# A minibinder for a Sphingobium PqqD family protein

The target was an HPr-rel-A system PqqD family protein from Sphingobium, possibly a single domain of it. Its site posed a mixed chemical problem: nonpolar side chains on strands and helices lay beside charged loops, so a binder had to cover greasy surface without burying unpaired charges. Every structure and outcome here reflects a model's prediction, with nothing measured at the bench.

Target sequence: MTAERRYHQDSNAALCVLEDITLLYHRSSGQTHMVISPVPEILDALGEDDSPVTAAQVHARLERRYDLGEPEQAIAEIEAHLAGLTALGVVRRA

Starting binder: NLGDYNGLDVFGQMSVKEVSEVVHRIFDIAERDAKKGELSKESFAIILHIVEGSVFGKFRRERKKFSKEDKRLAKELRKRYKKFRKKVFKILNQ

The two are predicted to dock like this:
């Protein structure tokens, strides 16, 4: 039984949104990426406020606008994306 | 559904043709947004950085394996980039 992980967007990540294309720049590493769904949507959900949030809370925010299918599966997929973004330094774990 | 991403180097996983198509589209959208006053200088800088770093970096690393078509597409993209850069710079600094 572990405390649920909470995430927030790293202030050193900058986005350039061009319709359905999102370019991500990580200022501290100087690396750039082109990211595709669901990464931009997850980052938007994280950026709704400054408070760290769980994957379940990200899911709840996304469900307002998207059909995510089975909740437990969708939350697990969101958790996997958040972990990958944390490894890239774009998202920080609280 | 939400889609997928491939970490640090999405362009590295794409063919020259696929990169060319996406980057030409990036330029078209960014020019349109700039004309409407909807492209920030930071967004412009991010686009320049990803093209000069990630895209042209890929072309330099892989050019030994370029087909004649790949060479043609890369040349056309560089030409389009020079026009894009000049045009948008002018718009943003008027």
């Amino acid at each position: 039984m572990t405390a649920e992980r909470r995430y927030h967007q790293d202030s050193n990540a900058a986005l350039c949104v061009l319709e359905d294309i999102t370019l991500l720049y990580h200022r501290s590493s100087g690396q750039t990426h082109m990211v595709i769904s669901p990464v931009p949507e997850i980052l938007d959900a994280l950026g709704e406020d400054d408070s760290p949030v769980t994957a379940a809370q990200v899911h709840a925010r996304l469900e307002r606008r998207y059909d995510l299918g089975e909740p437990e599966q969708a939350i697990a997929e969101i958790e996997a994306h958040l972990a990958g973004l944390t490894a890239l330094g774009v998202v920080r774990r609280a | 559904n939400l889609g997928d991403y491939n970490g640090l180097d999405v362009f590295g996983q794409m063919s020259v043709k696929e990169v060319s198509e996406v980057v030409h589209r990036i330029f078209d959208i960014a020019e349109r947004d700039a004309k409407k006053g909807e492209l920030s200088k930071e967004s412009f800088a991010i686009i320049l950085h990803i093209v000069e770093g990630s895209v042209f970096g890929k072309f330099r690393r892989e050019r030994k394996k370029f087909s004649k078509e790949d060479k043609r597409l890369a040349k056309e993209l560089r030409k389009r980039y020079k026009k894009f850069r000049k045009k948008v710079f002018k718009i943003l600094n008027q």

The binder met the site with an N-terminal loop and two helices. Each mutant was made from, and compared with, the best design so far, called the parent sequence.

## The N-terminal loop and the strand face

In L2V/Y5I/D33E, the binder lost Leu2, which lay against target Pro38 and Leu68; Tyr5, which met target Val39 and hydrogen-bonded to the His81 backbone; and Asp33, which grazed target Val17 and Leu18. Computed binding stayed about level, and the parent sequence was kept. Val2 and Ile5 made only glancing contacts and Glu33 no lasting ones, though binder Asn6 reached target Ile36. The original loop contacts were apparently dispensable at this stage.

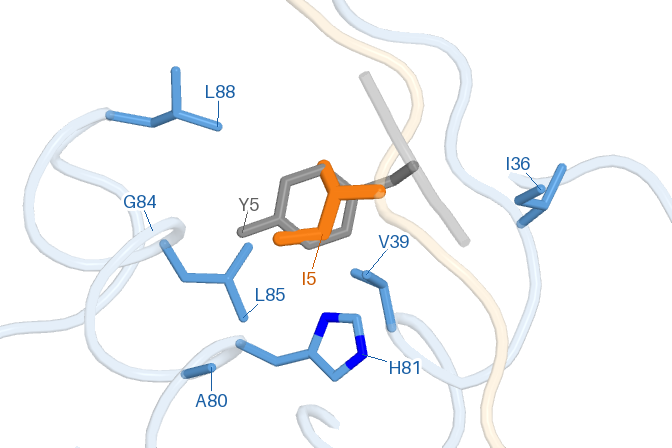
Y5I near target Val39, His81 and Leu85, with the old side chain gray, the new one orange and target residues blue. In every panel, a dashed line is a polar contact in that particular model; a bond that most other predictions lack is treated as absent in the text.

V22Y/S43M enlarged binder Val22, which touched target Met34, and Ser43, which touched target Cys16. The mutant was predicted to bind about as well and was set aside. Tyr22 added target Ile21 and Met43 stayed on Cys16, so the extra bulk seemed to fit without offering much.

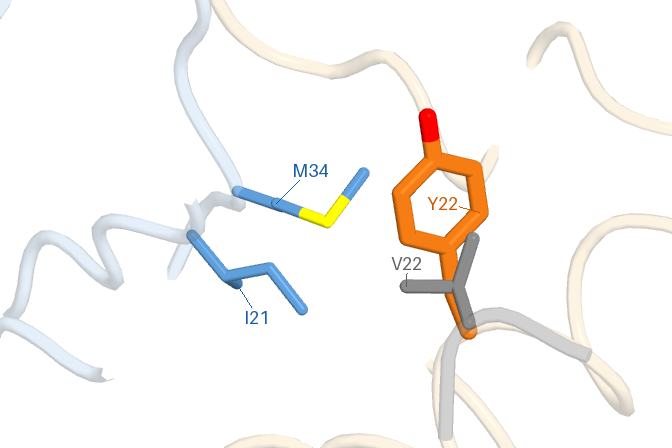
V22Y beside target Ile21 and Met34.

G3L/I50N changed binder Gly3, loosely near target Ser37, Pro38 and His81, and Ile50, which rested on target Leu23, Thr32 and His33. Computed binding went up, and this became the parent sequence. Leu3 settled among target Pro38, Leu68, Ala74, Glu77 and Ile78, while binder Leu2 gained target Glu41 and Leu62. Asn50 hydrogen-bonded to target Thr32. Filling a largely nonpolar pocket was a plausible cause, although neither change was tested alone.

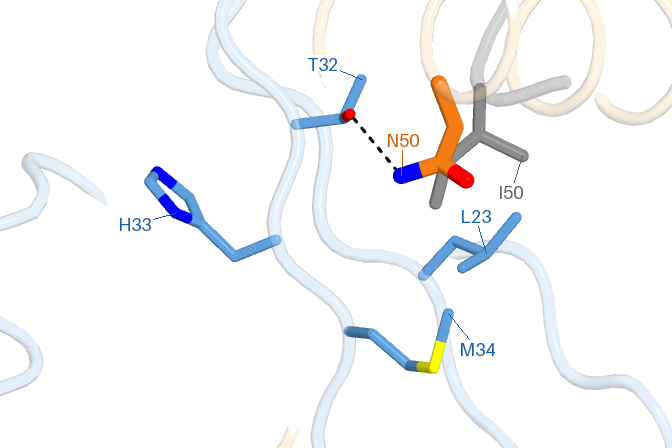
I50N with target Leu23, Thr32, His33 and Met34.

## The helices along the target's strands

D4Y/D33R replaced binder Asp4, which had no regular target partner, and Asp33, which brushed target Leu18. Computed binding hardly moved, and neither change was adopted here. Tyr4 found no partner either. Arg33 lay along Leu18 and hydrogen-bonded to the backbone of target Val17, but that contact brought no evident net benefit.

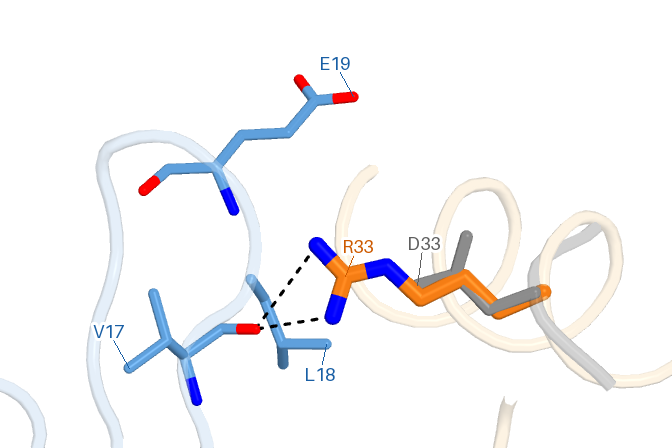
D33R next to target Val17, Leu18 and Glu19.

D33R/S43N/H49Y combined the same Asp33 change with changes to binder Ser43, on target Cys16, and His49, in faint contact with target Tyr25 and Thr32. This mutant was predicted to bind better, and all three were carried forward. Arg33 repeated its contacts, Asn43 remained on Cys16, and Tyr49 leaned on Tyr25. Since D33R had not helped alongside D4Y, the other changes or their combination probably mattered, perhaps through firmer contact between the tyrosines.

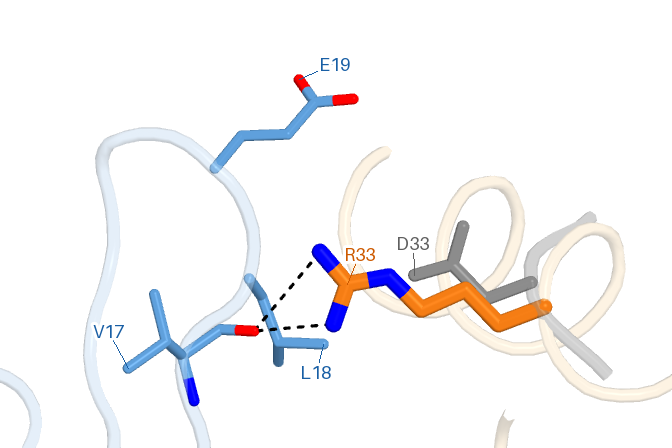
D33R in this mutant, with target Val17, Leu18 and Glu19.

## The Pro38 pocket and the surface around Thr32

L3I/E42D altered binder Leu3, in the pocket by target Pro38, and Glu42, which formed a salt bridge with target Arg27. Computed binding went down, so the parent sequence stood. Neither new residue held a contact, the pose shifted, and binder Leu2 left target Glu41, Leu62 and Tyr66. Isoleucine branches closer to the backbone than leucine and may have fitted the pocket poorly, while aspartate may have been too short for the salt bridge.

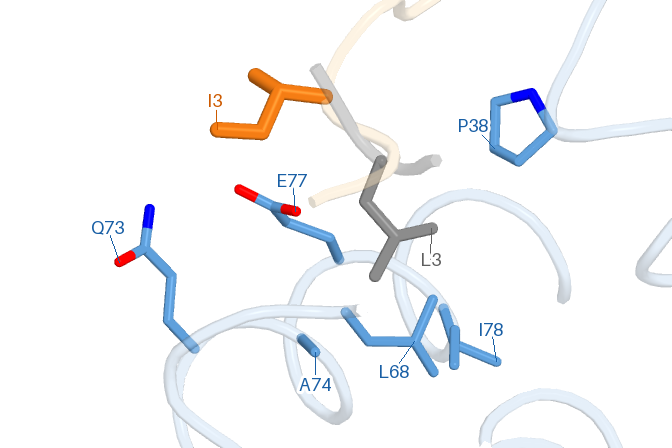
L3I with target Pro38, Leu68, Ala74, Glu77 and Ile78.

N1S/N50F replaced binder Asn1, against target Leu68, and Asn50, which touched target Leu23 and hydrogen-bonded to Thr32. Computed binding rose, making this the new parent sequence. Ser1 hydrogen-bonded to the backbone of target Asp67. Phe50 covered target Leu23, Thr32 and Met34, and binder Met14 also reached Met34. Broader cover of the strands, a better secured terminus, or both could account for the gain.

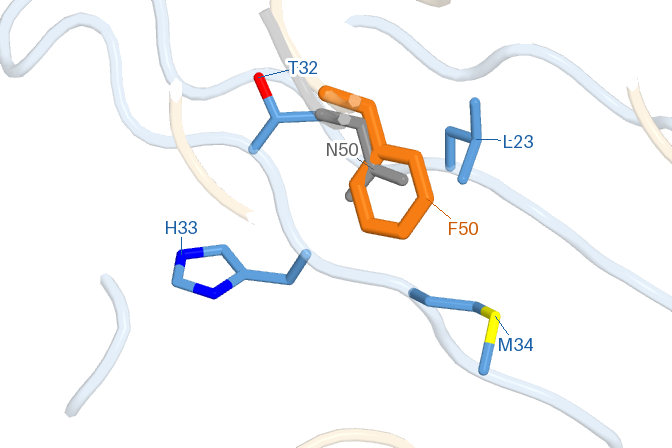
N50F with target Leu23, Thr32, His33 and Met34.

Y49M/F50H exchanged binder Tyr49, on target Tyr25, and Phe50, over target Leu23, Thr32 and Met34. Predicted binding was essentially unchanged, and the parent sequence was retained. Both replacements kept those partners, and His50 added a hydrogen bond to Thr32. Position 49 thus seemed not to require a ring, and position 50 accepted a more polar one.

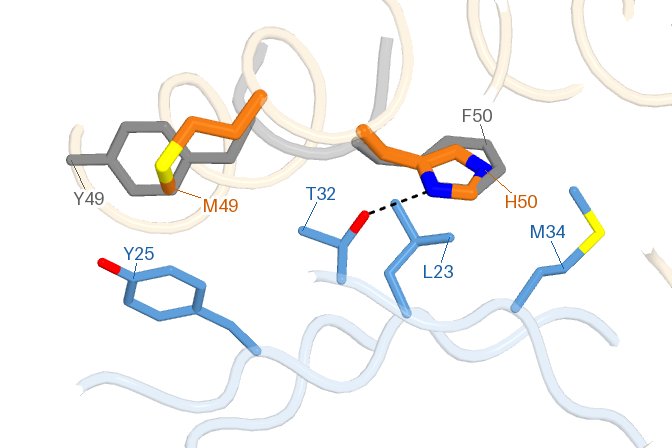
F50H and Y49M with target Leu23, Tyr25, Thr32 and Met34.

L3F/I46F put rings in place of binder Leu3, in the Pro38 pocket, and Ile46, which sat on target Cys16, Leu23 and Tyr25. The mutant was predicted to bind worse and was dropped. Phe3 kept the pocket contacts, but Phe46 traded target Leu23 for Ala14. Binder Ile47 left Cys16, and Ser1 lost its hydrogen bond. Either ring may have crowded its neighbors.

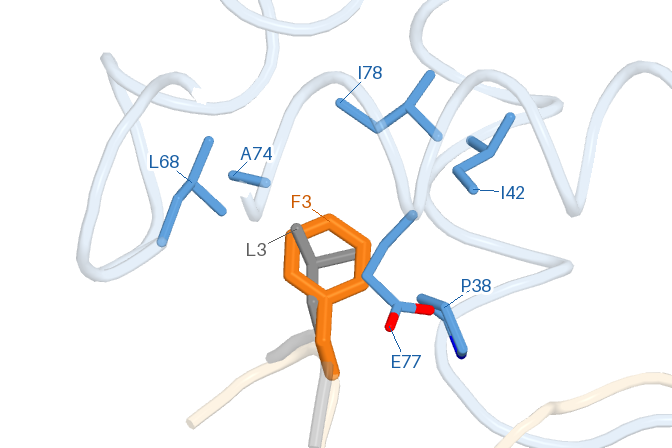
L3F among target Pro38, Leu68, Ala74, Glu77 and Ile78.

## The loop near Ile36 and the charged rim

G7L/E42T changed binder Gly7, whose backbone hydrogen-bonded to the target's Ile36 backbone and to His81, along with Glu42, the partner of target Arg27. Computed binding fell, and the changes were discarded. Leu7 only skimmed the target, and both its backbone bonds and the salt bridge were gone. Glycine may have allowed a close approach or a backbone shape that leucine could not match.

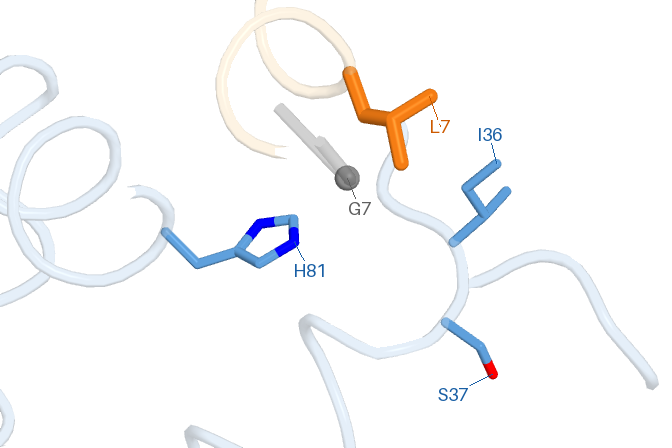
G7L near target Ile36, Ser37 and His81, with the old binder laid onto the new pose.

R25Q/I29T/I46K replaced binder Arg25, salt-bridged to target Glu19 and Asp20; Ile29, against target Leu18 and Glu19; and Ile46, on target Cys16, Leu23 and Tyr25. Computed binding dropped sharply, and the parent sequence stayed. No reliable placement emerged, so new contacts could not be read. Removing a charge partner, shrinking a nonpolar contact and putting lysine on a greasy patch could each have contributed.

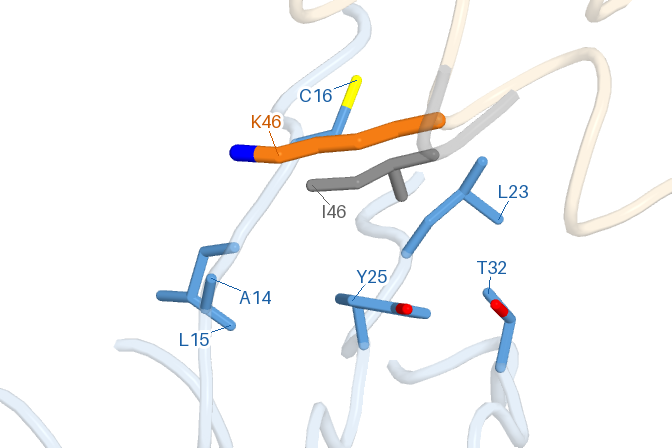
I46K with target Cys16, Leu23, Tyr25 and nearby residues.

V10L/E42Q lengthened binder Val10, on target Met34 and Ile36, and neutralized Glu42, opposite target Arg27. The mutant was predicted to bind much as before and was not kept. Leu10 held the same partners, while Gln42 merely brushed target Ala14 and Arg27. The salt bridge therefore looked expendable, pointing to positions 3 and 7 as the likelier causes of the losses with L3I/E42D and G7L/E42T.

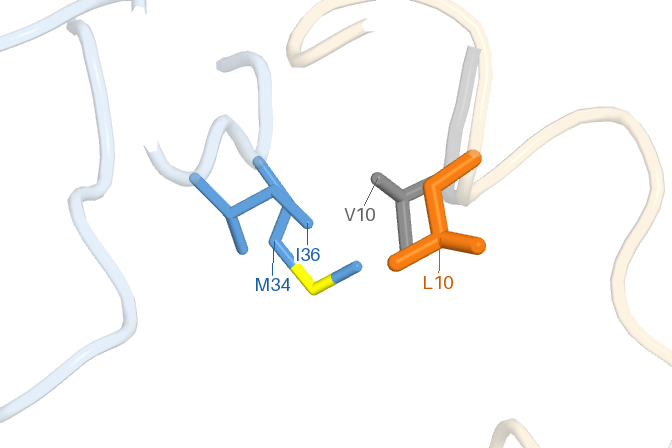
V10L beside target Met34 and Ile36.

G7S/I29A changed binder Gly7, with its backbone bonds to target Ile36 and His81, and Ile29, on target Leu18 and Glu19. Computed binding declined, leaving the parent sequence in place. Ser7 had no persistent contact, and Ala29 kept only Glu19. Even a small side chain seemed to disturb position 7, though uncovering Leu18 may also have cost something.

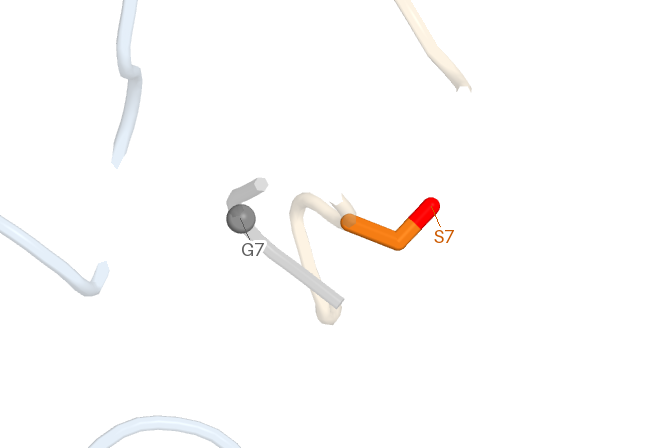
G7S, with the old binder laid onto the new pose and no target residue close enough to draw.

## Nonpolar patches on the helices and strands

L3Q/F50Y added polarity at binder Leu3, in the Pro38 pocket, and Phe50, over target Leu23, Thr32 and Met34. This mutant was predicted to bind worse and was not adopted. Tyr50 kept its partners and added target His33, whereas Gln3 left the pocket and binder Ser1 and Leu2 lost contacts. A polar amide's poor match to that pocket was the more likely explanation.

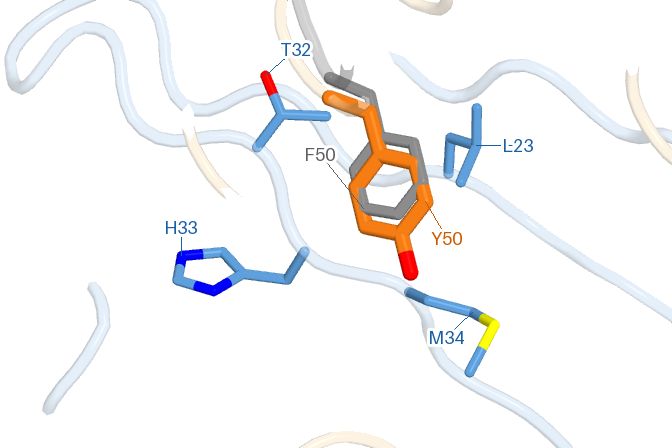
F50Y with target Leu23, Thr32, His33 and Met34.

N6L/I26A/N43D altered binder Asn6, just touching target His81; Ile26, on target Leu18 and Ile21; and Asn43, on target Cys16. Computed binding went down, and none was carried forward. Leu6 made only light contacts, Ala26 scarcely reached Leu18 and Ile21, and Asp43 stayed on Cys16. Binder Gly7 and Leu8 also lost target His81, so thinner nonpolar cover or a rearranged loop could have been responsible.

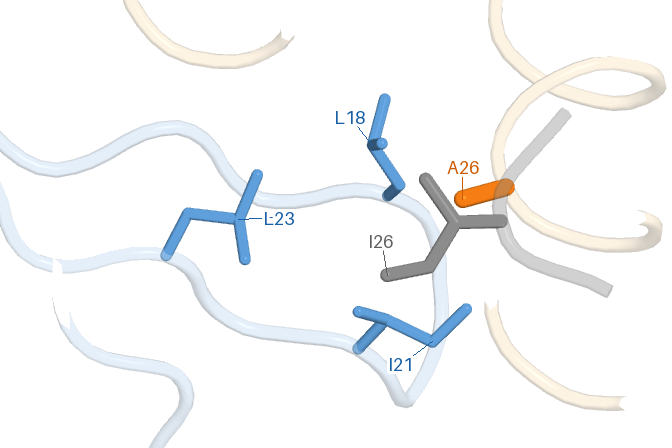
I26A with target Leu18, Ile21 and Leu23.

L8V/F50P replaced binder Leu8, nestled against target Val39, His81, Gly84 and Leu85, and Phe50, over target Leu23, Thr32 and Met34. The mutant was predicted to bind far worse and was abandoned. Val8 made only marginal contacts, and Pro50 kept just Thr32. Both patches lost cover, and proline, lacking a backbone NH, may also have distorted the binder's second helix.

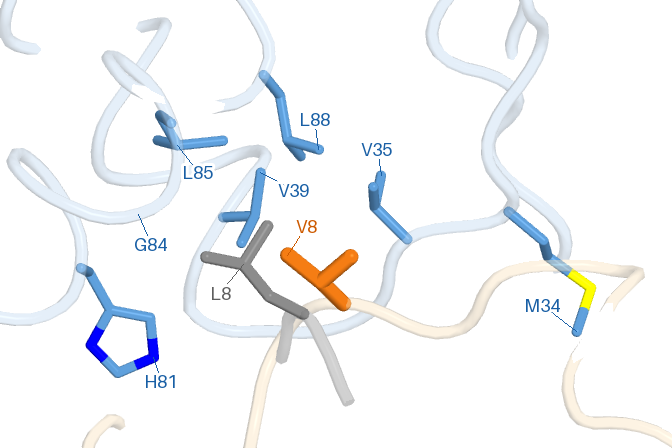
L8V near target Val39, His81, Gly84, Leu85 and Leu88.

L8F/V22I/R33K changed binder Leu8, in that same hollow by target His81; Val22, on target Ile21 and Met34; and Arg33, which touched target Leu18 and bonded to the Val17 backbone. Computed binding decreased, so the parent sequence remained. Phe8 kept its partners and added target Leu88, Ile22 lost Ile21, and Lys33 lost the hydrogen bond. The contacts did not single out a cause.

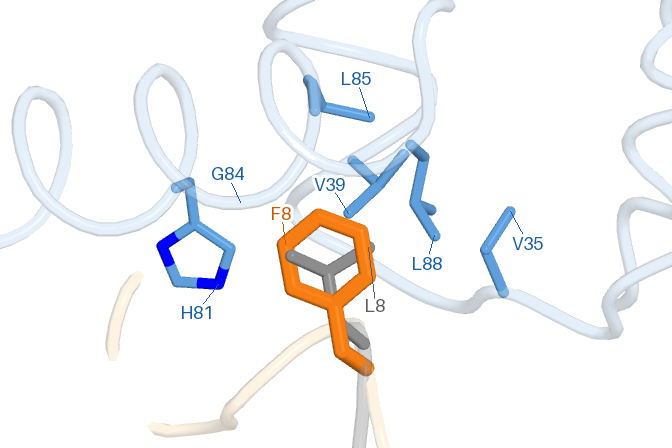
L8F with target Val39, His81, Gly84, Leu85 and Leu88.

R32K/N43D replaced binder Arg32, salt-bridged to target Glu19, and Asn43, on target Cys16. Computed binding held about steady, and the parent sequence was kept. Lys32 formed no stable contact, and Asp43 remained on Cys16. This salt bridge also appeared optional, and N43D now seemed an unlikely cause of the loss with N6L/I26A/N43D.

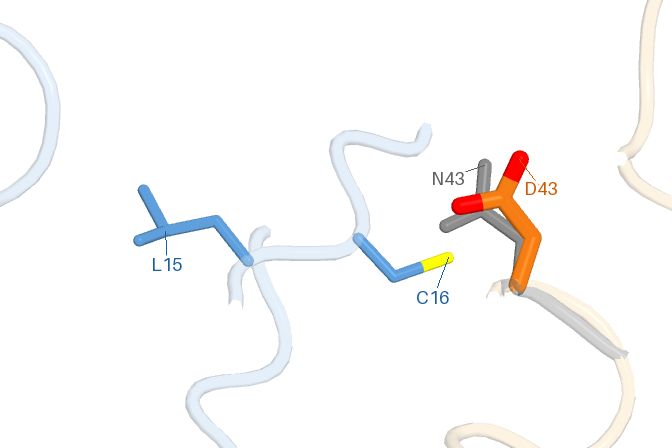
N43D beside target Leu15 and Cys16.

## What the target wanted from a binder

The best design came from the N1S/N50F mutant and differed from the start by N1S/G3L/D33R/S43N/H49Y/I50F. It was predicted to bind far better than the starting binder, with a confidently modelled interface.

Final binder: SLLDYNGLDVFGQMSVKEVSEVVHRIFDIAERRAKKGELSKENFAIILYFVEGSVFGKFRRERKKFSKEDKRLAKELRKRYKKFRKKVFKILNQ

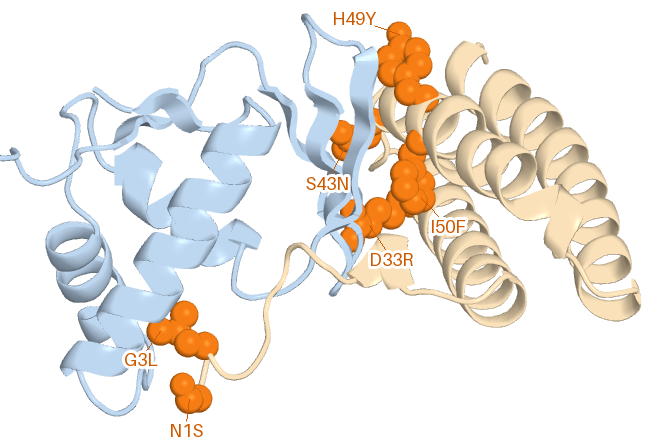
The whole final complex, with the target pale blue, the binder pale orange and side chains that differ from the start as orange spheres.

Because changes came in groups, preferences at single positions remained inferences. In the binder's loop, the predictions favored Leu3 in the target's Pro38 pocket, Gly7 with its backbone free to bond to target Ile36 and His81, and Leu8 against target Val39 and Leu85. Every mutant that replaced one of these was predicted to bind worse.

On the binder's helices, they favored medium nonpolar side chains: Ile26 and Ile29 over target Leu18, and Ile46 over target Cys16, Leu23 and Tyr25. Position 50 suited a flat ring, phenylalanine or histidine, and position 49 took tyrosine or methionine. Binder Arg25, facing target Glu19 and Asp20, was prudent to keep, whereas the salt bridges from binder Arg32 and Glu42 seemed optional and position 43 was permissive.

The predictions argued against adding a side chain at binder position 7, putting polar or beta-branched residues at 3, shrinking the nonpolar contacts, and placing lysine at 46 or proline at 50.